# Nanobody changes against excinuclease ABC subunit C

The target is excinuclease ABC subunit C from the Bacteroidota/Chlorobiota group, possibly a single domain of it.

Target sequence: MNYFTYIIQSESTEKLYIGQTNNIQNRLLQHNSDISLSTKNKGPWKILFVKGFESRTEAILPEKKLKAFKNKQRILRWIELNSP

Starting nanobody, numbered sequentially: EVQLVESGGGLVQTGGSLRLSCTASGSIASALLMGWYRQVPGTQYELVAGITRGPGTLYEDSVKGRFTISRDNAKNTLYLQMNSLKPEDTGMYYCAGDMYILRGSSWGQGTQVTVSS

This is the structural model for those sequences.
Amino acid sequence: MNYFTYIIQSESTEKLYIGQTNNIQNRLLQHNSDISLSTKNKGPWKILFVKGFESRTEAILPEKKLKAFKNKQRILRWIELNSP
Amino acid sequence: EVQLVESGGGLVQTGGSLRLSCTASGSIASALLMGWYRQVPGTQYELVAGITRGPGTLYEDSVKGRFTISRDNAKNTLYLQMNSLKPEDTGMYYCAGDMYILRGSSWGQGTQVTVSS
Repeated sequence: MNYFTYIIQSESTEKLYIGQTNNIQNRLLQHNSDISLSTKNKGPWKILFVKGFESRTEAILPEKKLKAFKNKQRILRWIELNSP
Repeated sequence: EVQLVESGGGLVQTGGSLRLSCTASGSIASALLMGWYRQVPGTQYELVAGITRGPGTLYEDSVKGRFTISRDNAKNTLYLQMNSLKPEDTGMYYCAGDMYILRGSSWGQGTQVTVSS
């Protein structure tokens, strides 16, 4: 029912990961426990951005937009502009 | 528009405790995510702790076991209990939420937490 778009950053490599999930607590645990292949051995991760949506379709749109930047500095600037 | 007001910050010594409060001008029960964020000037905001509309809580690894997020929907208030504070916890703390009726996120002015060695 609830869907989340998130951006996390590896504390060790500073790489960004952008994701979407319907279970944000479990998904973040997976990233920090090296279960997810896309983030394995790069933990711990700090959470830079999380936003909730009522539908998967709504959550996927910002995920796709952010992934299309393909530029770490542009993603970080976007987070800054969408924060206080 | 729901307004959020943070309070409870201050100066404490290492090992001390603070309890942050975030009072909303309207209901927070429908928010998909309420959270506490912090920033050291010149850095990005990071989520310190979050609480979902469902049963989930989130914590950054560096605060797990030391910080506890909670909410009181009857008072439209979000709390962050911060124990065993370290100098690294120094920063401006903001409350934010994905308020259903606001069509977006709402942020307060923040409350300063300073932890001396």

All structures and binding outcomes here are computed, and none has been tested experimentally.

## Trial 1: R53->Y + G56->D

In the binder's CDR2, R53 hydrogen-bonds to target N2 and forms a salt bridge with target E54, while G56 grazes target Q25. The predicted effect on binding is unfavorable, so the starting design remains the parent. The variant has no reliable pose. Losing the salt bridge could be responsible, as could restricting a flexible glycine.

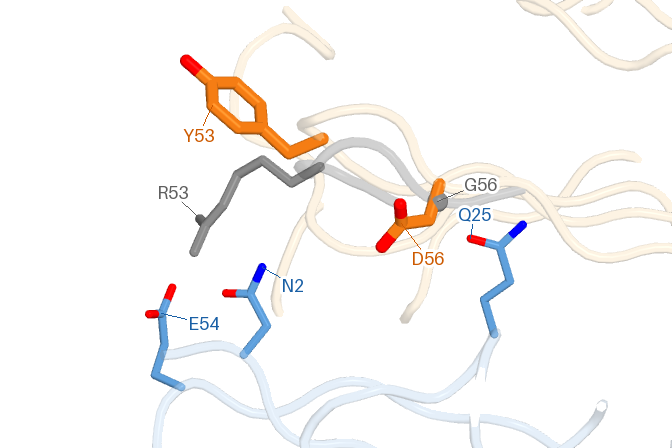
R53->Y + G56->D overlaid on the parent's pose near target N2, Q25 and E54, with old side chains gray, new ones orange and target residues blue. The close-ups each come from a single predicted structure, whose polar contacts are dashed; a bond that most other predictions lack is treated as absent in the text.

## Trial 2: I101->K

Binder I101, in CDR3, makes no lasting contact with the target. The variant is predicted to bind better and becomes the parent. The lysine makes no lasting contact either, so the contacts don't explain the gain.

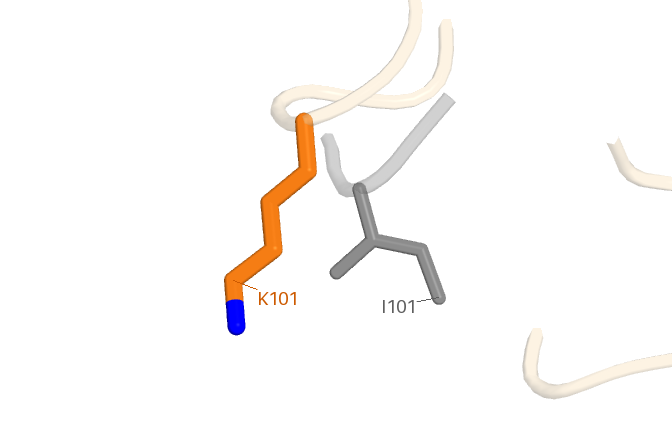
I101->K, with no target residue near enough to draw.

## Trial 3: Y100->W

Next door, binder Y100 packs against target E54. Predicted binding strength seems level with the parent's, and tyrosine stays. The tryptophan doesn't settle against the target, suggesting that the E54 contact contributes little.

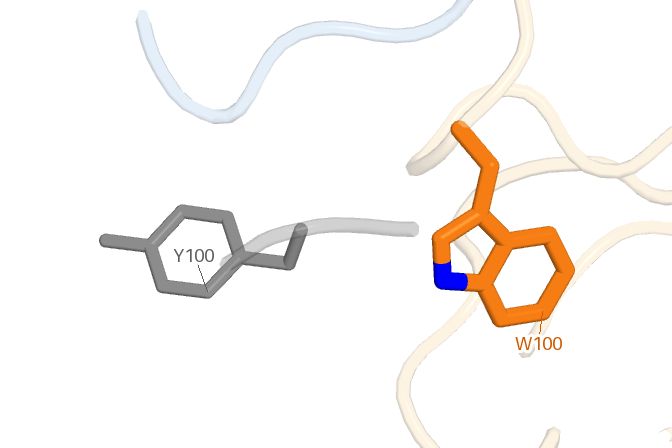
Y100->W, with the parent overlaid on the new pose and no target residue within drawing range.

## Trial 4: L32->Q + Y100->K

Binder L32, in CDR1, lies against target G52, F53 and E54, and binder Y100 also touches that glutamate. With these changes, predicted affinity drops sharply, and the parent stands. No dependable pose emerges. Polar glutamine may be a poor substitute for leucine's nonpolar packing, though the lysine's share is unknown.

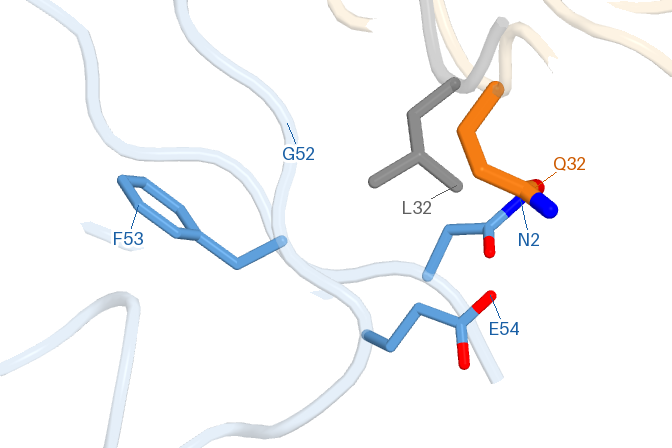
L32->Q overlaid on the parent's pose beside target N2, G52, F53 and E54.

## Trial 5: T57->L + S105->N

Binder T57, in CDR2, hydrogen-bonds through its backbone to target Q25, and S105, in CDR3, hydrogen-bonds to target K51. The computed call is favorable, and both changes carry forward. L57 keeps the Q25 bond, which needs no particular side chain, while N105 has no steady partner in this model. The contacts leave the improvement unexplained.

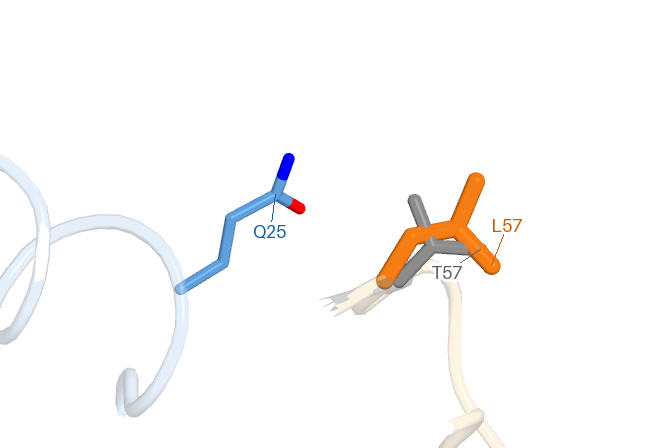
T57->L beside target Q25.

## Trial 6: G54->Y + P55->E

In CDR2, binder G54 has no regular target contact and P55 only brushes target Q25. The variant is predicted to bind far worse and is dropped. Its placement is uncertain. Glycine allows backbone angles that other residues strain to reach, so the loop may lose its shape, although the added negative charge could also matter.

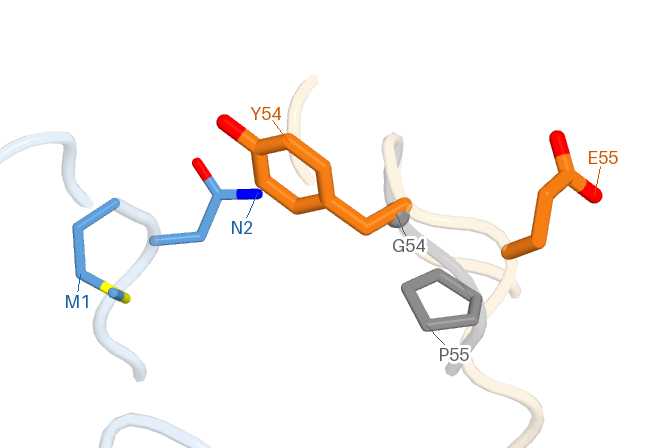
G54->Y + P55->E overlaid on the parent's pose near target M1 and N2.

## Trial 7: L33->F

Binder L33, in CDR1, rests on target V50. Modelled binding strength seems about the same, so the parent keeps leucine. The phenylalanine reaches target F4 as well as V50, and binder Y37 gains a hydrogen bond to the V50 backbone. This nonpolar patch appears to accept a ring without clearly rewarding it.

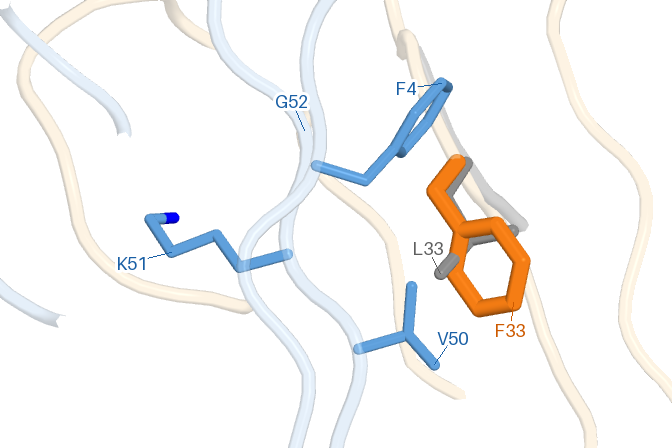
L33->F among target F4, V50, K51 and G52.

## Trial 8: L33->G + G54->D + L58->I

Binder L33 covers target V50, binder G54 has no steady partner, and L58, in CDR2, packs against target I24, Q25, L28 and V50. Affinity is expected to fall steeply, and the parent is unchanged. The model finds no convincing pose. Removing a nonpolar side chain, stiffening the loop and moving leucine's branch point are all plausible causes.

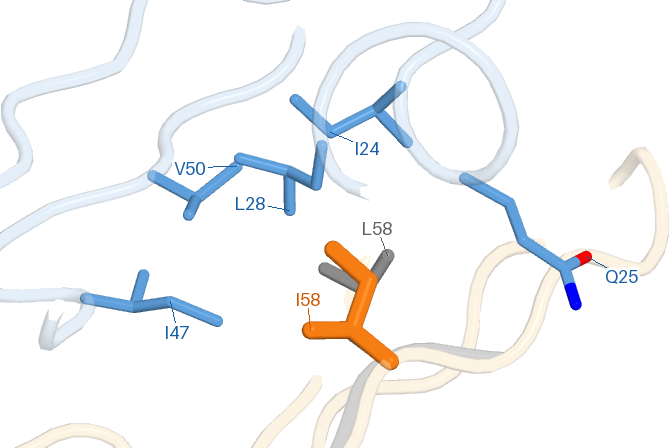
L58->I overlaid on the parent's pose near target I24, Q25, L28, I47 and V50.

## Trial 9: Y59->W + D98->S

Binder Y59, in CDR2, skims target I47. D98, in CDR3, packs against target K51 and hydrogen-bonds to the target G52 backbone. The prediction is strongly unfavorable, and neither change is kept. No pose is trustworthy. Serine is shorter and lacks the negative charge that suits a neighboring lysine, but the bulky tryptophan may contribute too.

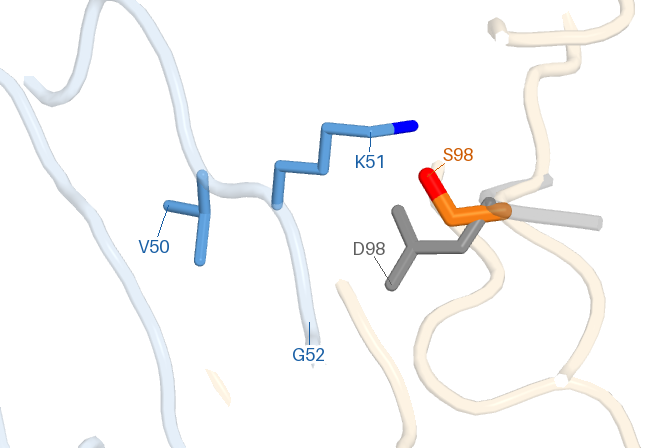
D98->S overlaid on the parent's pose beside target V50, K51 and G52.

## Trial 10: L57->W + D98->L

Binder L57 holds its backbone bond to target Q25, and binder D98 engages target K51 and G52. This variant is predicted to bind much worse, leaving the parent in place. Again the pose is unresolved. Leucine's side chain cannot hydrogen-bond, and both D98 replacements point toward a need for the carboxylate, though each comes with a tryptophan elsewhere.

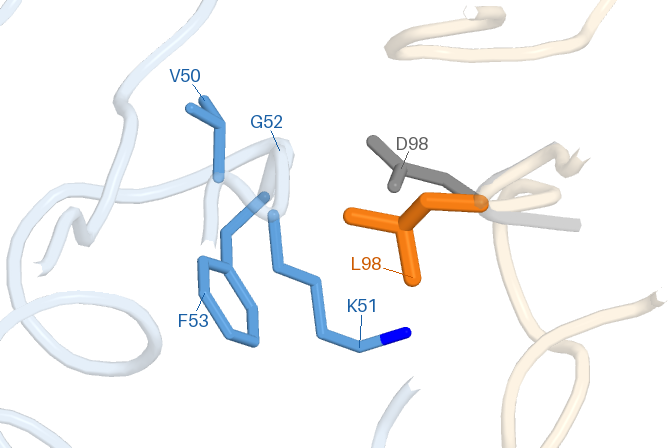
D98->L overlaid on the parent's pose beside target V50, K51, G52 and F53.

## Trial 11: P55->G + G56->S

Binder P55 and G56 each make only glancing contact with target Q25. Computed binding strength seems higher, and this becomes the parent. S56 now packs against Q25, while G55 has no stable contact. Elsewhere, binder D98 forms a salt bridge with target K51, the binder R103 backbone bonds to that lysine, and binder Y45 reaches target S83. Binder L32 loses target E54. Shifting the glycine may let CDR2 settle differently and reseat the binder.

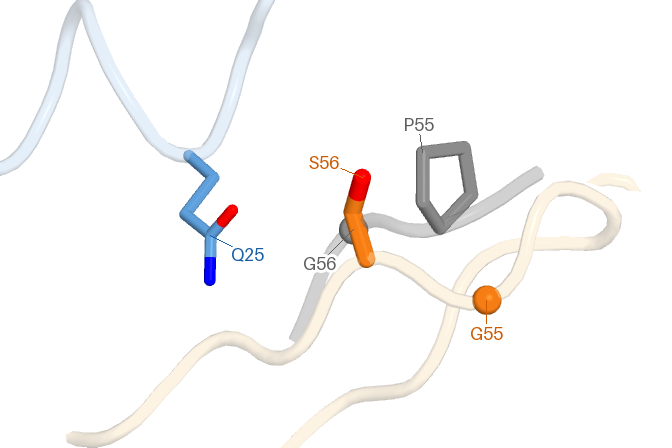
P55->G + G56->S near target Q25.

## Trial 12: M99->S + K101->R

In CDR3, binder M99 has no persistent contact, and K101 now brushes target K51, F53 and E58. Predicted affinity decreases, so both changes are discarded. S99 finds no partner and R101 only grazes K51. Binder L32 regains target E54, but target K51 loses its salt bridge with binder D98 and a bond to the binder Y100 backbone. Binder Y45 also leaves target S83. A looser CDR3 grip on K51 may explain the decline.

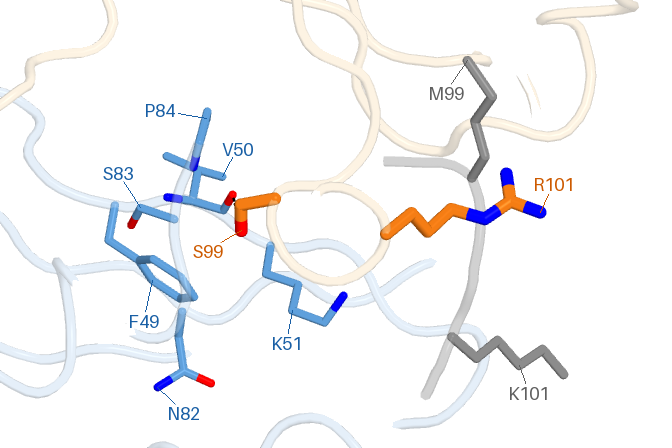
M99->S + K101->R, with the parent overlaid on the new pose, near target F49 to K51 and N82 to P84.

## Trial 13: L58->S + Y100->H

Binder L58 sits against target I24, Q25 and L28, and the binder Y100 backbone bonds to target K51. The modelled effect is highly unfavorable, and the parent stays. The variant cannot be placed reliably. Small, polar serine would leave the nonpolar helix surface uncovered, making it the likelier cause, since histidine could still form a backbone bond.

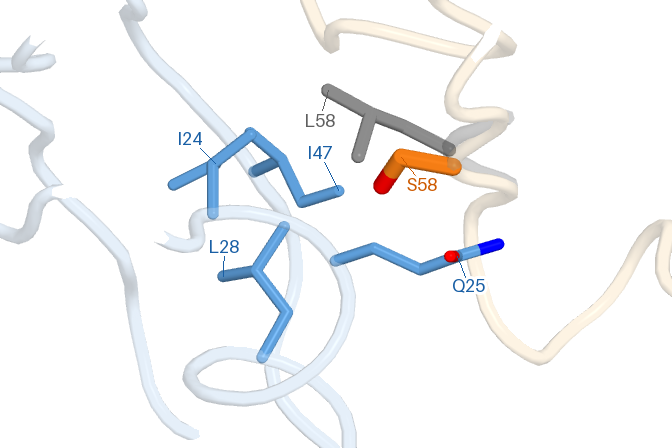
L58->S overlaid on the parent's pose near target I24, Q25, L28 and I47.

## Trial 14: L33->F + M99->S + Y100->K

Binder L33 touches target V50, binder M99 has no regular partner, and binder Y100 makes its backbone bond to target K51. The variant is predicted to bind better, and all three changes carry forward. F33 spans target F4 and V50, while S99 and K100 make no steady contact.

The rest of the interface shifts. Binder L32 picks up target E54, binder Y37 meets target P84, binder Y45 trades target S83 and P84 for E80, and binder R53 loses its bond to target N2. Each change has already appeared in a neutral or losing variant, so the benefit probably depends on the combination or the current parent.

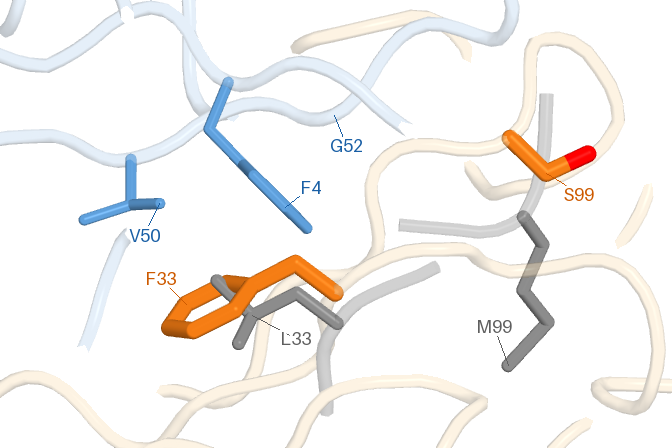
L33->F + M99->S near target F4, V50 and G52.

## Trial 15: L32->Q + L57->T + G104->R

Binder L32 packs against target N2, G52, F53 and E54. Binder L57 keeps its backbone bond to target Q25, and G104, in CDR3, has no lasting contact. Predicted binding strength is far lower, and the parent is retained.

Q32 touches only G52, T57 preserves the Q25 bond, and R104 reaches target P84. Binder R103 ends up near the like-charged target K51, and framework contacts with target V50, L76 and E80 disappear. Both variants carrying Q32 fare badly, which implicates lost leucine packing, though repulsion could add to the damage here.

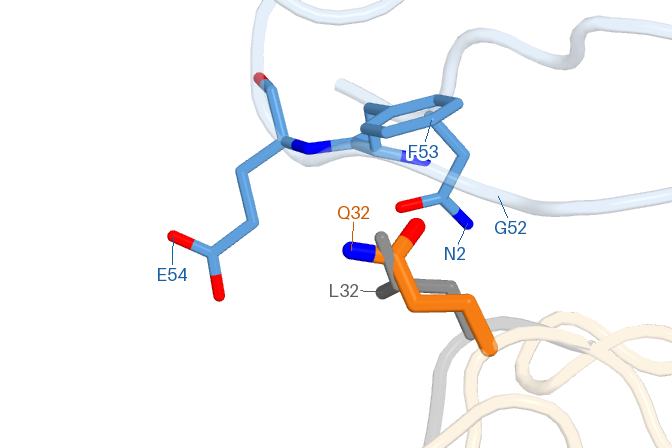
L32->Q beside target N2, G52, F53 and E54.

## Trial 16: N105->Y

Binder N105 now makes a backbone-to-backbone hydrogen bond with target S83. With tyrosine here, affinity is expected to decrease, so asparagine stays. Y105 packs against target F49 and K51 and bonds to the target V50 backbone, but the S83 bond is gone. Binder F33 loses target F4, and binder Y37 and Y45 change partners. The ring seems to win its contacts by displacing others.

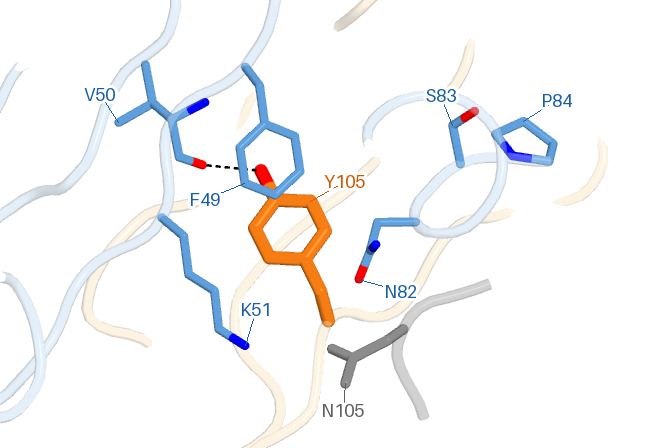
N105->Y near target F49 to K51 and N82 to P84.

## What this target wants from a binder

The best design comes from trial 14 and carries L33->F + P55->G + G56->S + T57->L + M99->S + Y100->K + I101->K + S105->N. It is predicted to bind far better than the starting design, with moderate confidence in the interface.

Final sequence: EVQLVESGGGLVQTGGSLRLSCTASGSIASALFMGWYRQVPGTQYELVAGITRGGSLLYEDSVKGRFTISRDNAKNTLYLQMNSLKPEDTGMYYCAGDSKKLRGNSWGQGTQVTVSS

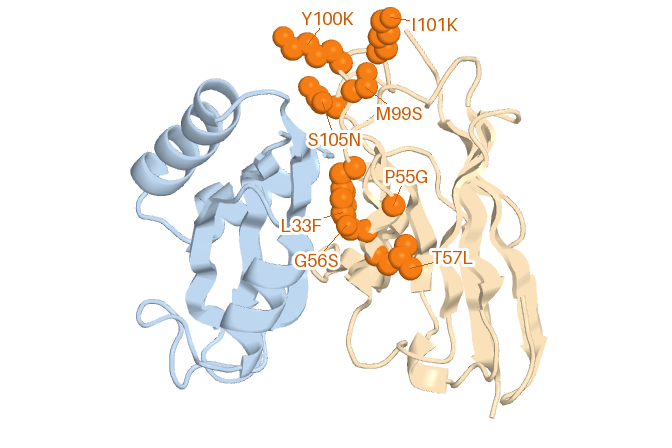
The final complex, with the target pale blue, the binder pale orange and side chains that differ from the start as orange spheres.

The predictions favor nonpolar side chains at three binder positions: leucine at 32 against target G52 to E54, leucine or phenylalanine at 33 over target V50, and leucine at 58 against target I24 and L28. They also favor aspartate at binder 98, beside target K51 and the G52 backbone.

The framework carries part of the modelled interface, although it is never varied. Binder L47 pairs backbones with target I47, and binder E46 forms a salt bridge with target K46. Binder Y37, Y45 and W107 cover the target's C-terminal end, helped by the backbones of binder N105 and S106.

In the binder's loops, the predictions favor glycine at 54, small residues at 55 and 56, and lysine over isoleucine at 101. They argue against polar replacements at 32 or 58, stripping the side chain at 33, losing the acid at 98, and tyrosine at 105. Apart from the preferences at 101 and 105 and the tolerance for phenylalanine at 33, these side-chain rules are inferred from changes made in combination.